Client: My target is bacterial ribosome-binding factor A, with this sequence: MATTRQRRVAELLKQEISQILQREVSDPRVGFATVTGVEVTSDLREARVFVSVLGDQQQAEQSLAALQRAAGYVRSLLGRRVDLRVTPTLTFALDRSLELGSRVVDLIEQLEEEEDVGSGTRPAPGAEEEA

My starting nanobody is: EVQLVESGGGQVETGGSLRLSCQASGSINEDAQLAWFRQRPGKEREFVATIRWRGDDATYGSSVKGRFTISRDNAKSTVYLQMNSLKPEDTAVYYCYAQQPTAHSWGQGTQVTVSS

A model of the two together, with the target as the first chain:
Amino acid sequence: MATTRQRRVAELLKQEISQILQREVSDPRVGFATVTGVEVTSDLREARVFVSVLGDQQQAEQSLAALQRAAGYVRSLLGRRVDLRVTPTLTFALDRSLELGSRVVDLIEQLEEEEDVGSGTRPAPGAEEEA
Amino acid sequence: EVQLVESGGGQVETGGSLRLSCQASGSINEDAQLAWFRQRPGKEREFVATIRWRGDDATYGSSVKGRFTISRDNAKSTVYLQMNSLKPEDTAVYYCYAQQPTAHSWGQGTQVTVSS
């Protein structure tokens, strides 16, 4: 399938970024972050890195902010460790599903951010993808 | 995979102390993070403390900072939670948790009851 290479690269990035965060990043503001997943774009130029942070919610948000500020440094270390033509740019996001036991909370927060644009019915997201 | 067994729970009066232990069996990855969570009556699980399996970095939840201390003994494959100045709101089931690069594990929990 078209996603096989993306899956293999995502798994490689998950392993390498995990080691970087645990052994190469000394910023104490990063805290106790563990990479739980990676998604890459089809052109392999961008990666979204999901992290679980052990801490309360405020500590987790502060850790995420520190990770995002360090994204360029992490990317440069990643580039030395992987054999890719282009090292993807990194964006970090929290994965709270394992500690809190609720994925519904994350969905509710996302809906609140999209605001009340007045659409009560879920339009099919697939309409956008058919373009 | 890692199995975790908590012990040391029990009943104690306000202001008292308890020490919880979490015995790990199986392989622990050097990059693992060990933690304590708790579930108070009627509440979701909440973070208490964490420590790296390598190194001495530790982090605490705001409600327990200054009162609780997490530590480990790698030779015994054990993580500890020293709980001092206990309050009734510390009454909960305490769970040991291990997060490793490819897996995570929960213990069965140990009850801590702090009486007035």
């Amino acid at each position: 399938m078209a996603t096989t290479r993306q899956r293999r690269v995502a798994e490689l990035l998950k392993q390498e970024i995990s080691q970087i965060l645990q052994r190469e990043v000394s910023d104490p503001r990063v805290g106790f972050a563990t990479v739980t997943g990676v998604e890459v774009t089809s052109d392999l130029r961008e990666a979204r890195v999901f992290v679980s942070v052990l801490g309360d919610q405020q500590q987790a948000e502060q850790s995420l902010a520190a990770l995002q500020r360090a994204a360029g440094y992490v990317r440069s270390l990643l580039g030395r460790r992987v054999d890719l033509r282009v090292t993807p740019t990194l964006t970090f996001a929290l994965d709270r599903s394992l500690e809190l036991g609720s994925r519904v909370v994350d969905l509710i927060e996302q809906l609140e951010e999209e605001e009340d644009v007045g659409s009560g019915t879920r339009p099919a997201p697939g309409a956008e993808e058919e373009a | 995979e890692v199995q975790l067994v908590e012990s040391g729970g029990g009943q104690v009066e306000t202001g008292g102390s308890l020490r919880l232990s979490c015995q790990a069996s199986g392989s622990i990855n050097e990059d693992a993070q060990l933690a304590w969570f708790r579930q108070r009556p009627g509440k979701e699980r909440e973070f208490v403390a964490t420590i790296r399996w390598r190194g001495d970095d530790a982090t605490y939840g705001s409600s327990v900072k200054g009162r609780f201390t997490i530590s480990r003994d790698n030779a015994k494959s054990t993580v500890y939670l020293q709980m001092n100045s206990l309050k009734p709101e510390d009454t909960a089931v305490y769970y040991c948790y291990a997060q490793q690069p490819t897996a995570h594990s929960w213990g069965q929990g140990t009850q801590v009851t702090v009486s007035s």

Where does it sit?

Consultant: It covers the target's hydrophobic Phe32 and Leu54 and polar neighbours such as Gln22, Arg23 and Thr34. Numbering is sequential along each chain, not by an antibody scheme. All structures and binding effects here are computed, not measured.

Client: The binder's Tyr97, in CDR3, rests against target Leu54. Would you keep Y97I or drop it?

Consultant: Drop it; predicted binding suffers greatly. No reliable pose emerges, suggesting isoleucine cannot replace the broad aromatic ring.

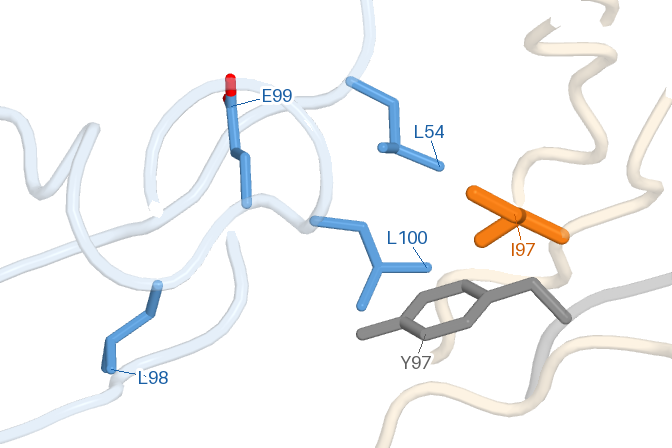
Y97I near target Leu54 and Leu98, with the old side chain gray, the new orange and target residues blue. Only one of the repeated predictions is pictured each time, with dashes for its possible hydrogen bonds; the text counts only contacts that most of the models share.

Client: Thr59, in the binder's CDR2, touches target Phe32. Is T59R likely to make the binder stickier?

Consultant: Yes, far stickier by prediction, so this becomes the working design. Arg59 lies against target Phe32 and Gln59 and hydrogen-bonds to Ser63 and the Leu54 backbone. Its long stem and polar tip probably let it do both jobs.

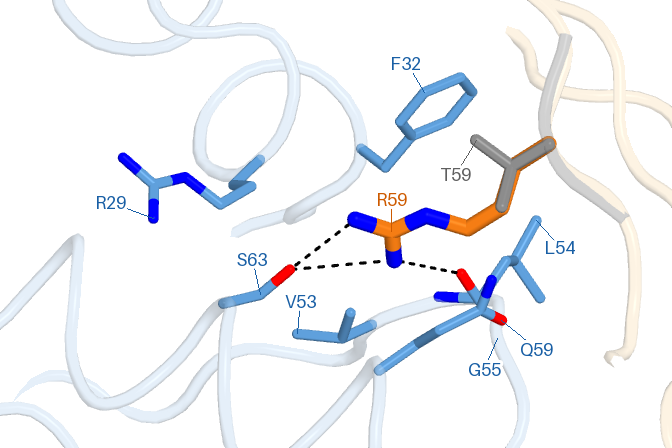
T59R near target Phe32, Leu54, Gln59 and Ser63, with the old binder overlaid on the new pose.

Client: Does R59I, replacing that arginine, leave the target bound more firmly?

Consultant: No, far less firmly in the model. The pose moves and isoleucine retains only target Phe32, probably lacking the reach and hydrogen-bond donors for the rest.

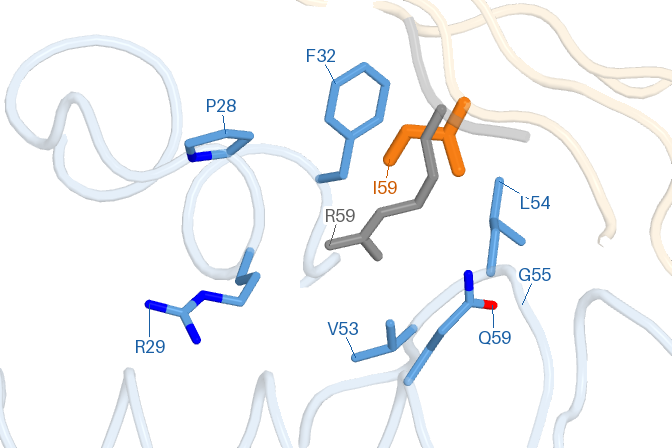
R59I near target Phe32, Leu54 and Gln59.

Client: Binder Arg52 hydrogen-bonds to target Gln22 and leans on Phe32. Would you keep R52N?

Consultant: Either way; predicted binding hardly shifts, so Arg52 stays. Asparagine only grazes Phe32, but new contacts elsewhere, including binder Ala35 against target Leu54, may compensate.

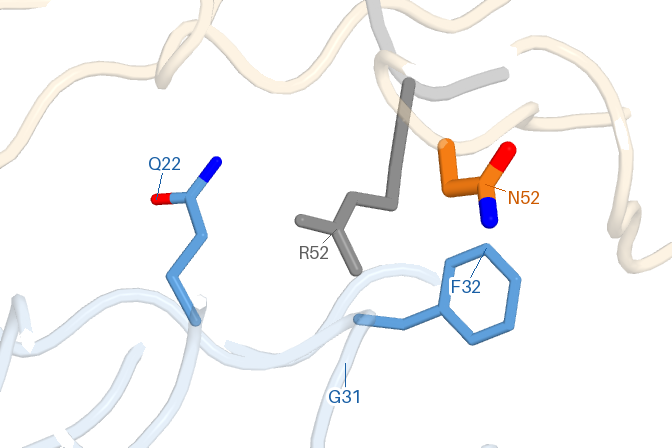
R52N near target Gln22, Gly31 and Phe32.

Client: Binder Thr50 sits against target Phe32 and Leu54. Is T50I likely to be stickier?

Consultant: No, it is predicted to be far less sticky, with no dependable pose. Despite the hydrophobic surroundings, isoleucine may be too bulky, or the hydroxyl may matter.

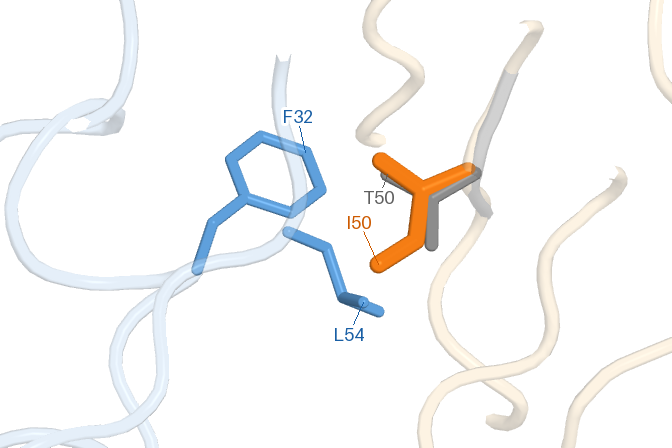
T50I near target Phe32 and Leu54, with the variant overlaid on the earlier pose.

Client: I'm curious whether T50D, against those same residues, holds the target more firmly.

Consultant: No, the computed hold is far weaker, and the pose again uncertain. Burying a charge there is probably costly. Both changes suggest a need for something small and neutral.

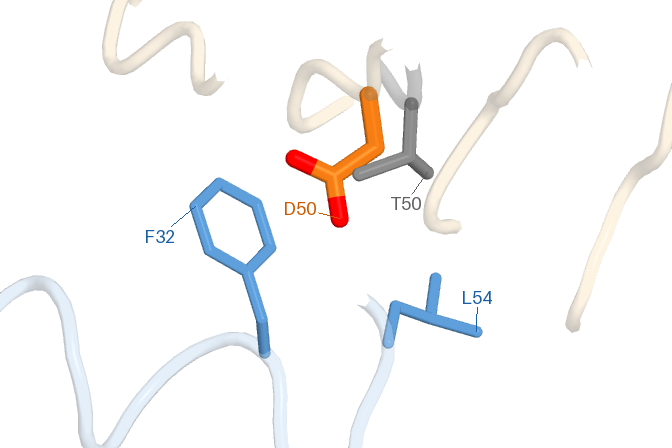
T50D near target Phe32 and Leu54.

Client: Binder Asp57 also touches target Phe32. Keep D57G or drop it?

Consultant: Either way; expected binding is similar, and Asp57 stays. Glycine nearly loses Phe32, while binder Gln99 gains contacts with target Thr34, Ser52 and Leu54, perhaps offsetting that.

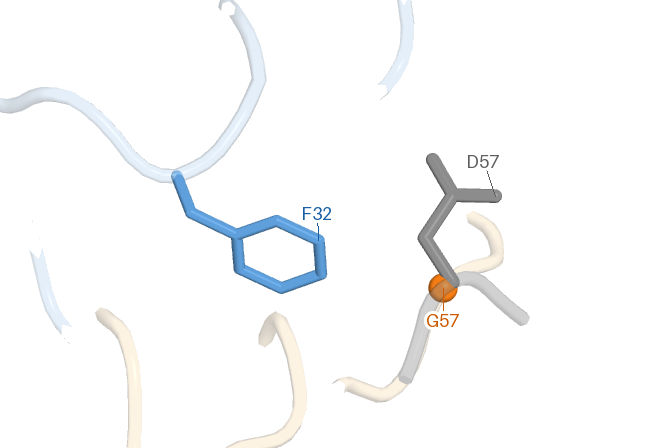
D57G beside target Phe32.

Client: Back to binder Arg52, which meets target Gln22 and Phe32. Is R52H stickier?

Consultant: No, it is predicted to be about the same, so Arg52 remains. Histidine keeps Phe32 and bonds to the target's Gly31 backbone. As with asparagine, the Gln22 bonds seem dispensable.

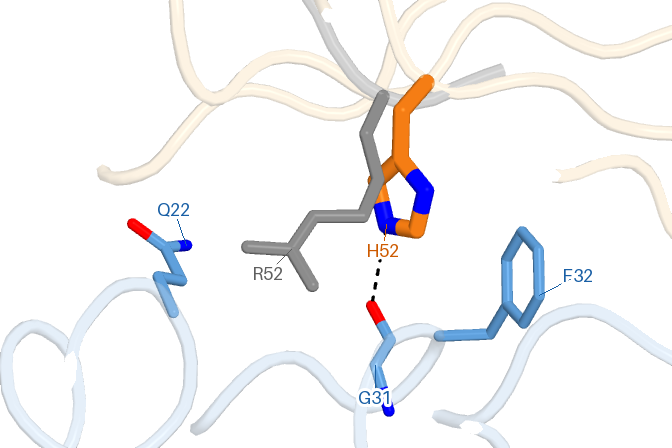
R52H near target Gln22, Gly31 and Phe32.

Client: Binder Arg59 spans target Phe32, Leu54, Gln59 and Ser63. Does R59H bind more firmly?

Consultant: No, far less firmly by prediction, and without a trustworthy pose. Histidine can hydrogen-bond but is probably too short to bridge those partners.

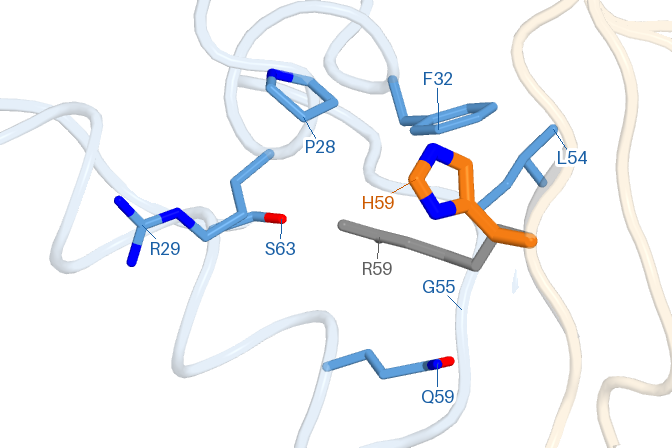
R59H near target Phe32, Gln59 and Ser63, with the variant overlaid on the earlier pose.

Client: Binder Ala35 just brushes target Leu54. Would you keep A35S?

Consultant: Drop it; modelled binding suffers. Serine brushes Leu54 too, so contacts don't explain this, though a hydroxyl may be unwelcome beside leucine.

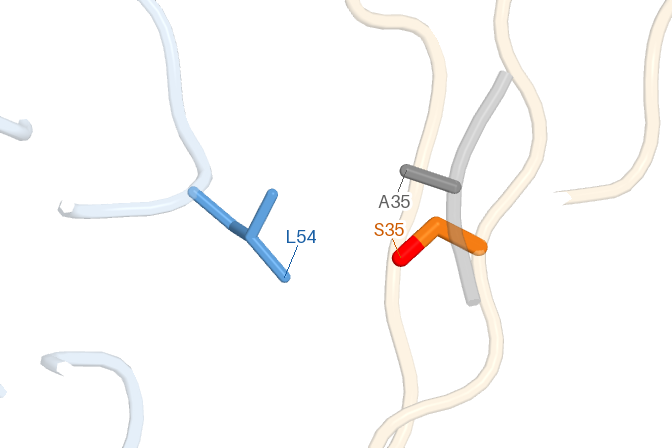
A35S beside target Leu54.

Client: Binder Gln33 touches target Phe32 and Leu54, hydrogen-bonding to Thr34 and the Phe32 backbone. Is Q33M stickier?

Consultant: No, predicted binding is about unchanged, and Gln33 stays. Methionine keeps the packing without the hydrogen bonds, so hydrophobic contact may make up the difference.

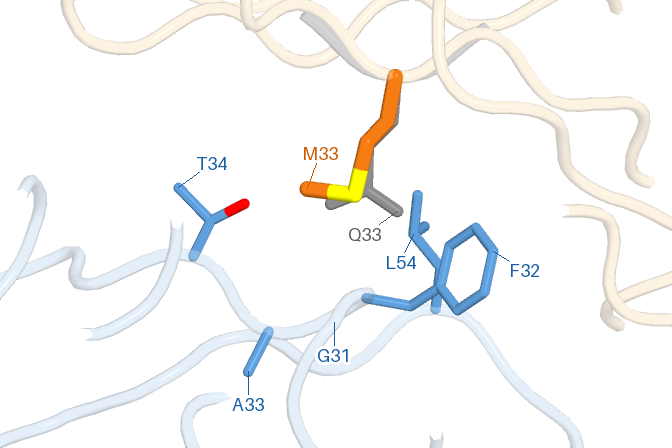
Q33M near target Phe32, Thr34 and Leu54.

Client: Binder Asp31 forms a salt bridge with target Arg23. Does D31I give a firmer hold than the working design?

Consultant: No, a weaker one is expected. Isoleucine finds no lasting partner, and losing the charge pair may contribute.

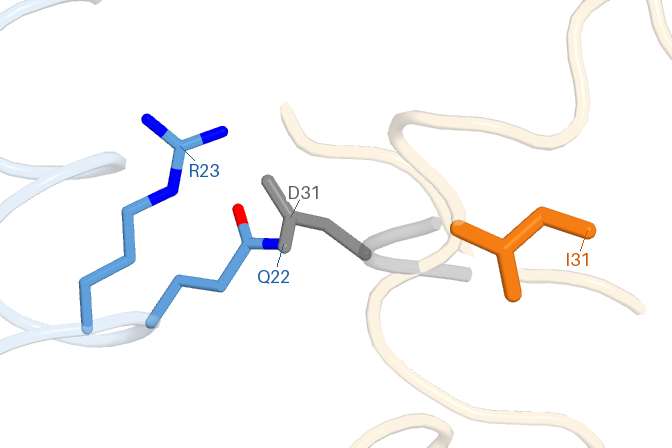
D31I near target Gln22 and Arg23.

Client: R59M replaces the binder arginine bonded to target Ser63 and the Leu54 backbone. Keep it or drop it?

Consultant: Drop it; predicted binding suffers, though less than with isoleucine or histidine. The pose moves and methionine touches only target Phe32. It plausibly mimics arginine's stem but not its tip.

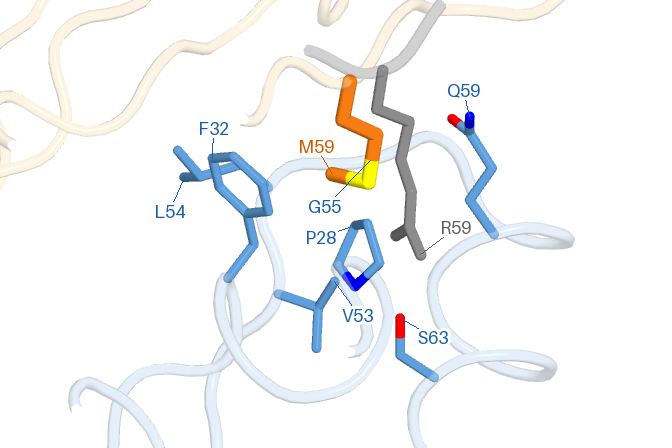
R59M near target Phe32, Leu54 and Ser63.

Client: The binder's Ala32, in CDR1, has no stable target contact. Is A32R likely to be stickier?

Consultant: Yes, stickier in the model, and it joins the working design. Arg32 has no stable contact either, so the effect seems indirect. The binder resettles, gaining hydrogen bonds from Trp53 to target Gln22 and from Arg59 to the target's Gln59 backbone, while binder Gln33 loses its packing and its bond to target Thr34.

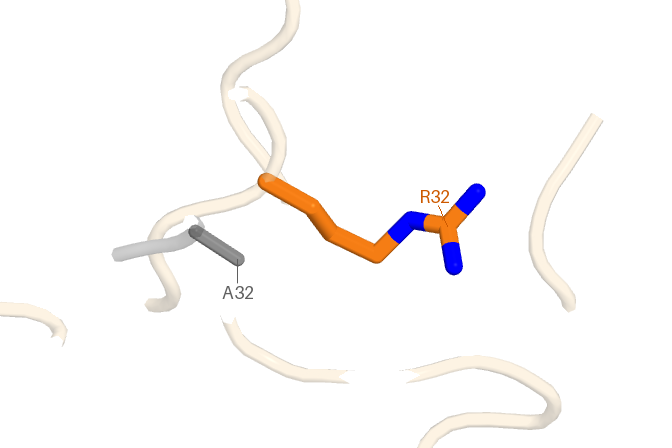
A32R, with no target residue near enough to draw.

Client: Binder Asp57 now only grazes target Pro28 and Phe32. Does D57Y bind more firmly?

Consultant: No, about as firmly by prediction, so Asp57 stays. Tyrosine lies against both, but binder Arg52 and Gln99 lose contacts, perhaps cancelling the gain.

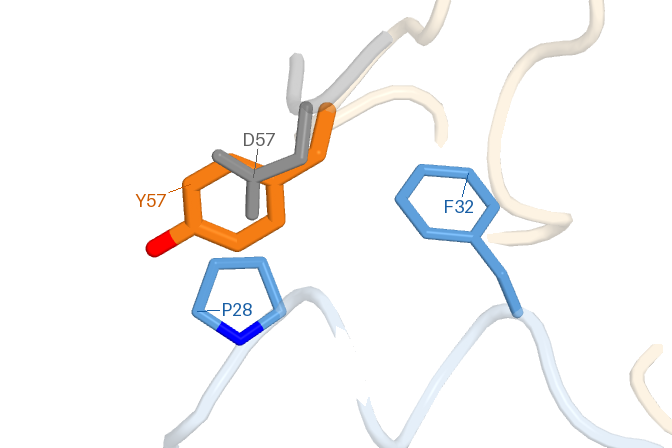
D57Y near target Pro28 and Phe32.

Client: Thr102, in the binder's CDR3, scarcely reaches target Lys14. Would you keep T102N?

Consultant: Keep it; predicted binding improves, and it enters the working design. The pose adjusts and Asn102 hydrogen-bonds to Lys14, probably because its amide oxygen reaches farther than threonine's hydroxyl.

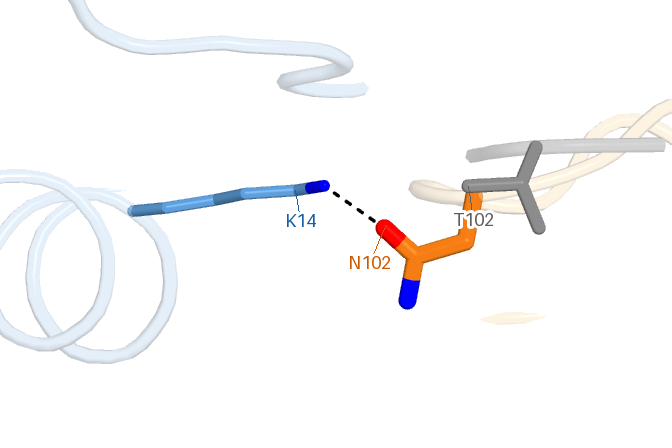
T102N beside target Lys14.

Client: Binder Asp31 now lacks any lasting target contact. Is D31I stickier at this step?

Consultant: No, it is expected to be far less sticky. Isoleucine has no partner either, but the pose moves and binder Glu30 loses target Gln22 and its salt bridge to Arg23. Both D31I steps cost a bridge to Arg23, so aspartate may help position this loop.

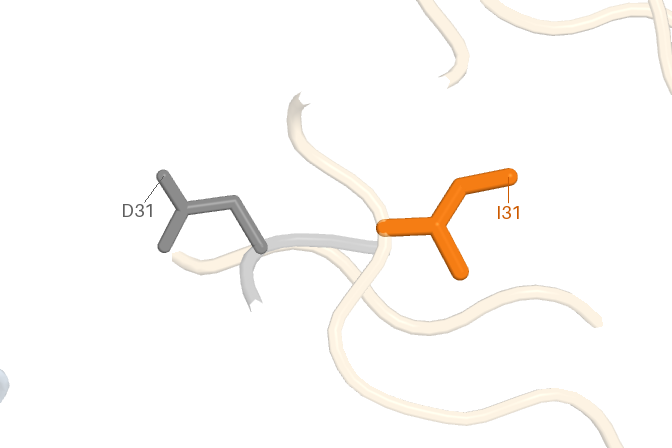
D31I, with the old binder overlaid on the new pose and no target residue near enough to draw.

Client: Binder Pro101 rests on target Thr34. Does P101G leave the target bound more firmly?

Consultant: No, less firmly in the prediction. Glycine only skims target Thr34 and Thr36. Binder Asn102 gains contact with Thr36, but lost packing and a floppier loop probably outweigh that.

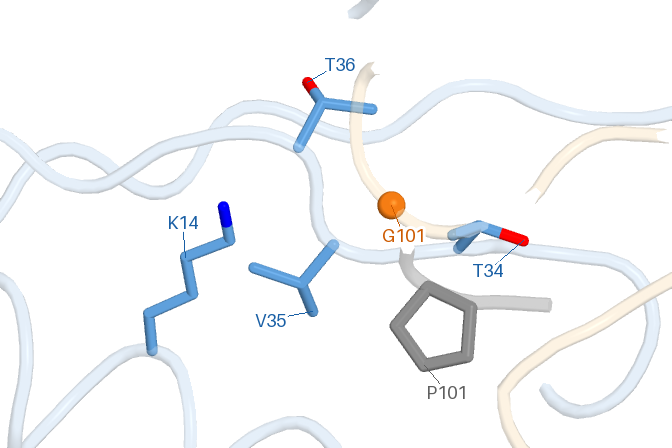
P101G near target Thr34 and Thr36.

Client: Which design is best overall?

Consultant: T59R+A32R+T102N, which has a confidently modelled interface and is predicted to bind far better than the start: EVQLVESGGGQVETGGSLRLSCQASGSINEDRQLAWFRQRPGKEREFVATIRWRGDDARYGSSVKGRFTISRDNAKSTVYLQMNSLKPEDTAVYYCYAQQPNAHSWGQGTQVTVSS

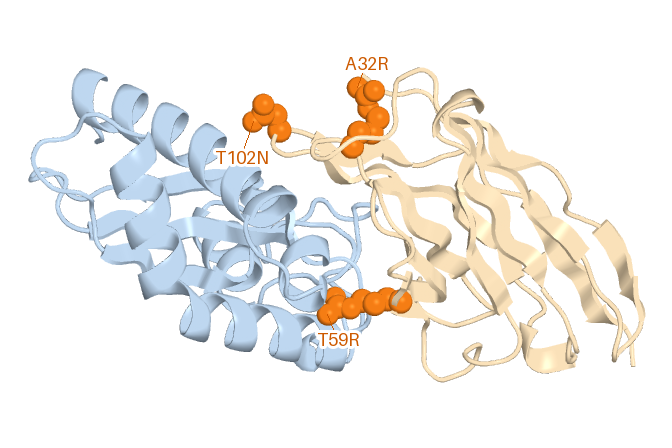
The final complex, with the target pale blue, the binder pale orange and the side chains of T59R+A32R+T102N as orange spheres.

Client: So what does this target want from a binder?

Consultant: The predictions favor snug, uncharged cover for target Phe32 and Leu54: the binder's small Thr50 against both, with aromatic Tyr97 and tiny Ala35 beside Leu54. Framework Phe47 also covers Leu54, though no change tests it.

Around that patch, they favor polar groups with enough reach. Binder Arg59 gives the largest gain, extending from target Phe32 to Ser63 and nearby backbone. Binder Asn102 meets target Lys14, and an acidic CDR1 residue, finally Glu30, pairs with target Arg23. Binder Asp31 and Arg32 appear to help indirectly, and rigid Pro101 suits target Thr34.

Binder positions 33, 52 and 57 tolerate the changes tried, without gain. The predictions argue against shortening Arg59, adding bulk or charge at 50, adding a hydroxyl at 35, putting isoleucine at 31 or 97, or loosening CDR3 with glycine at 101.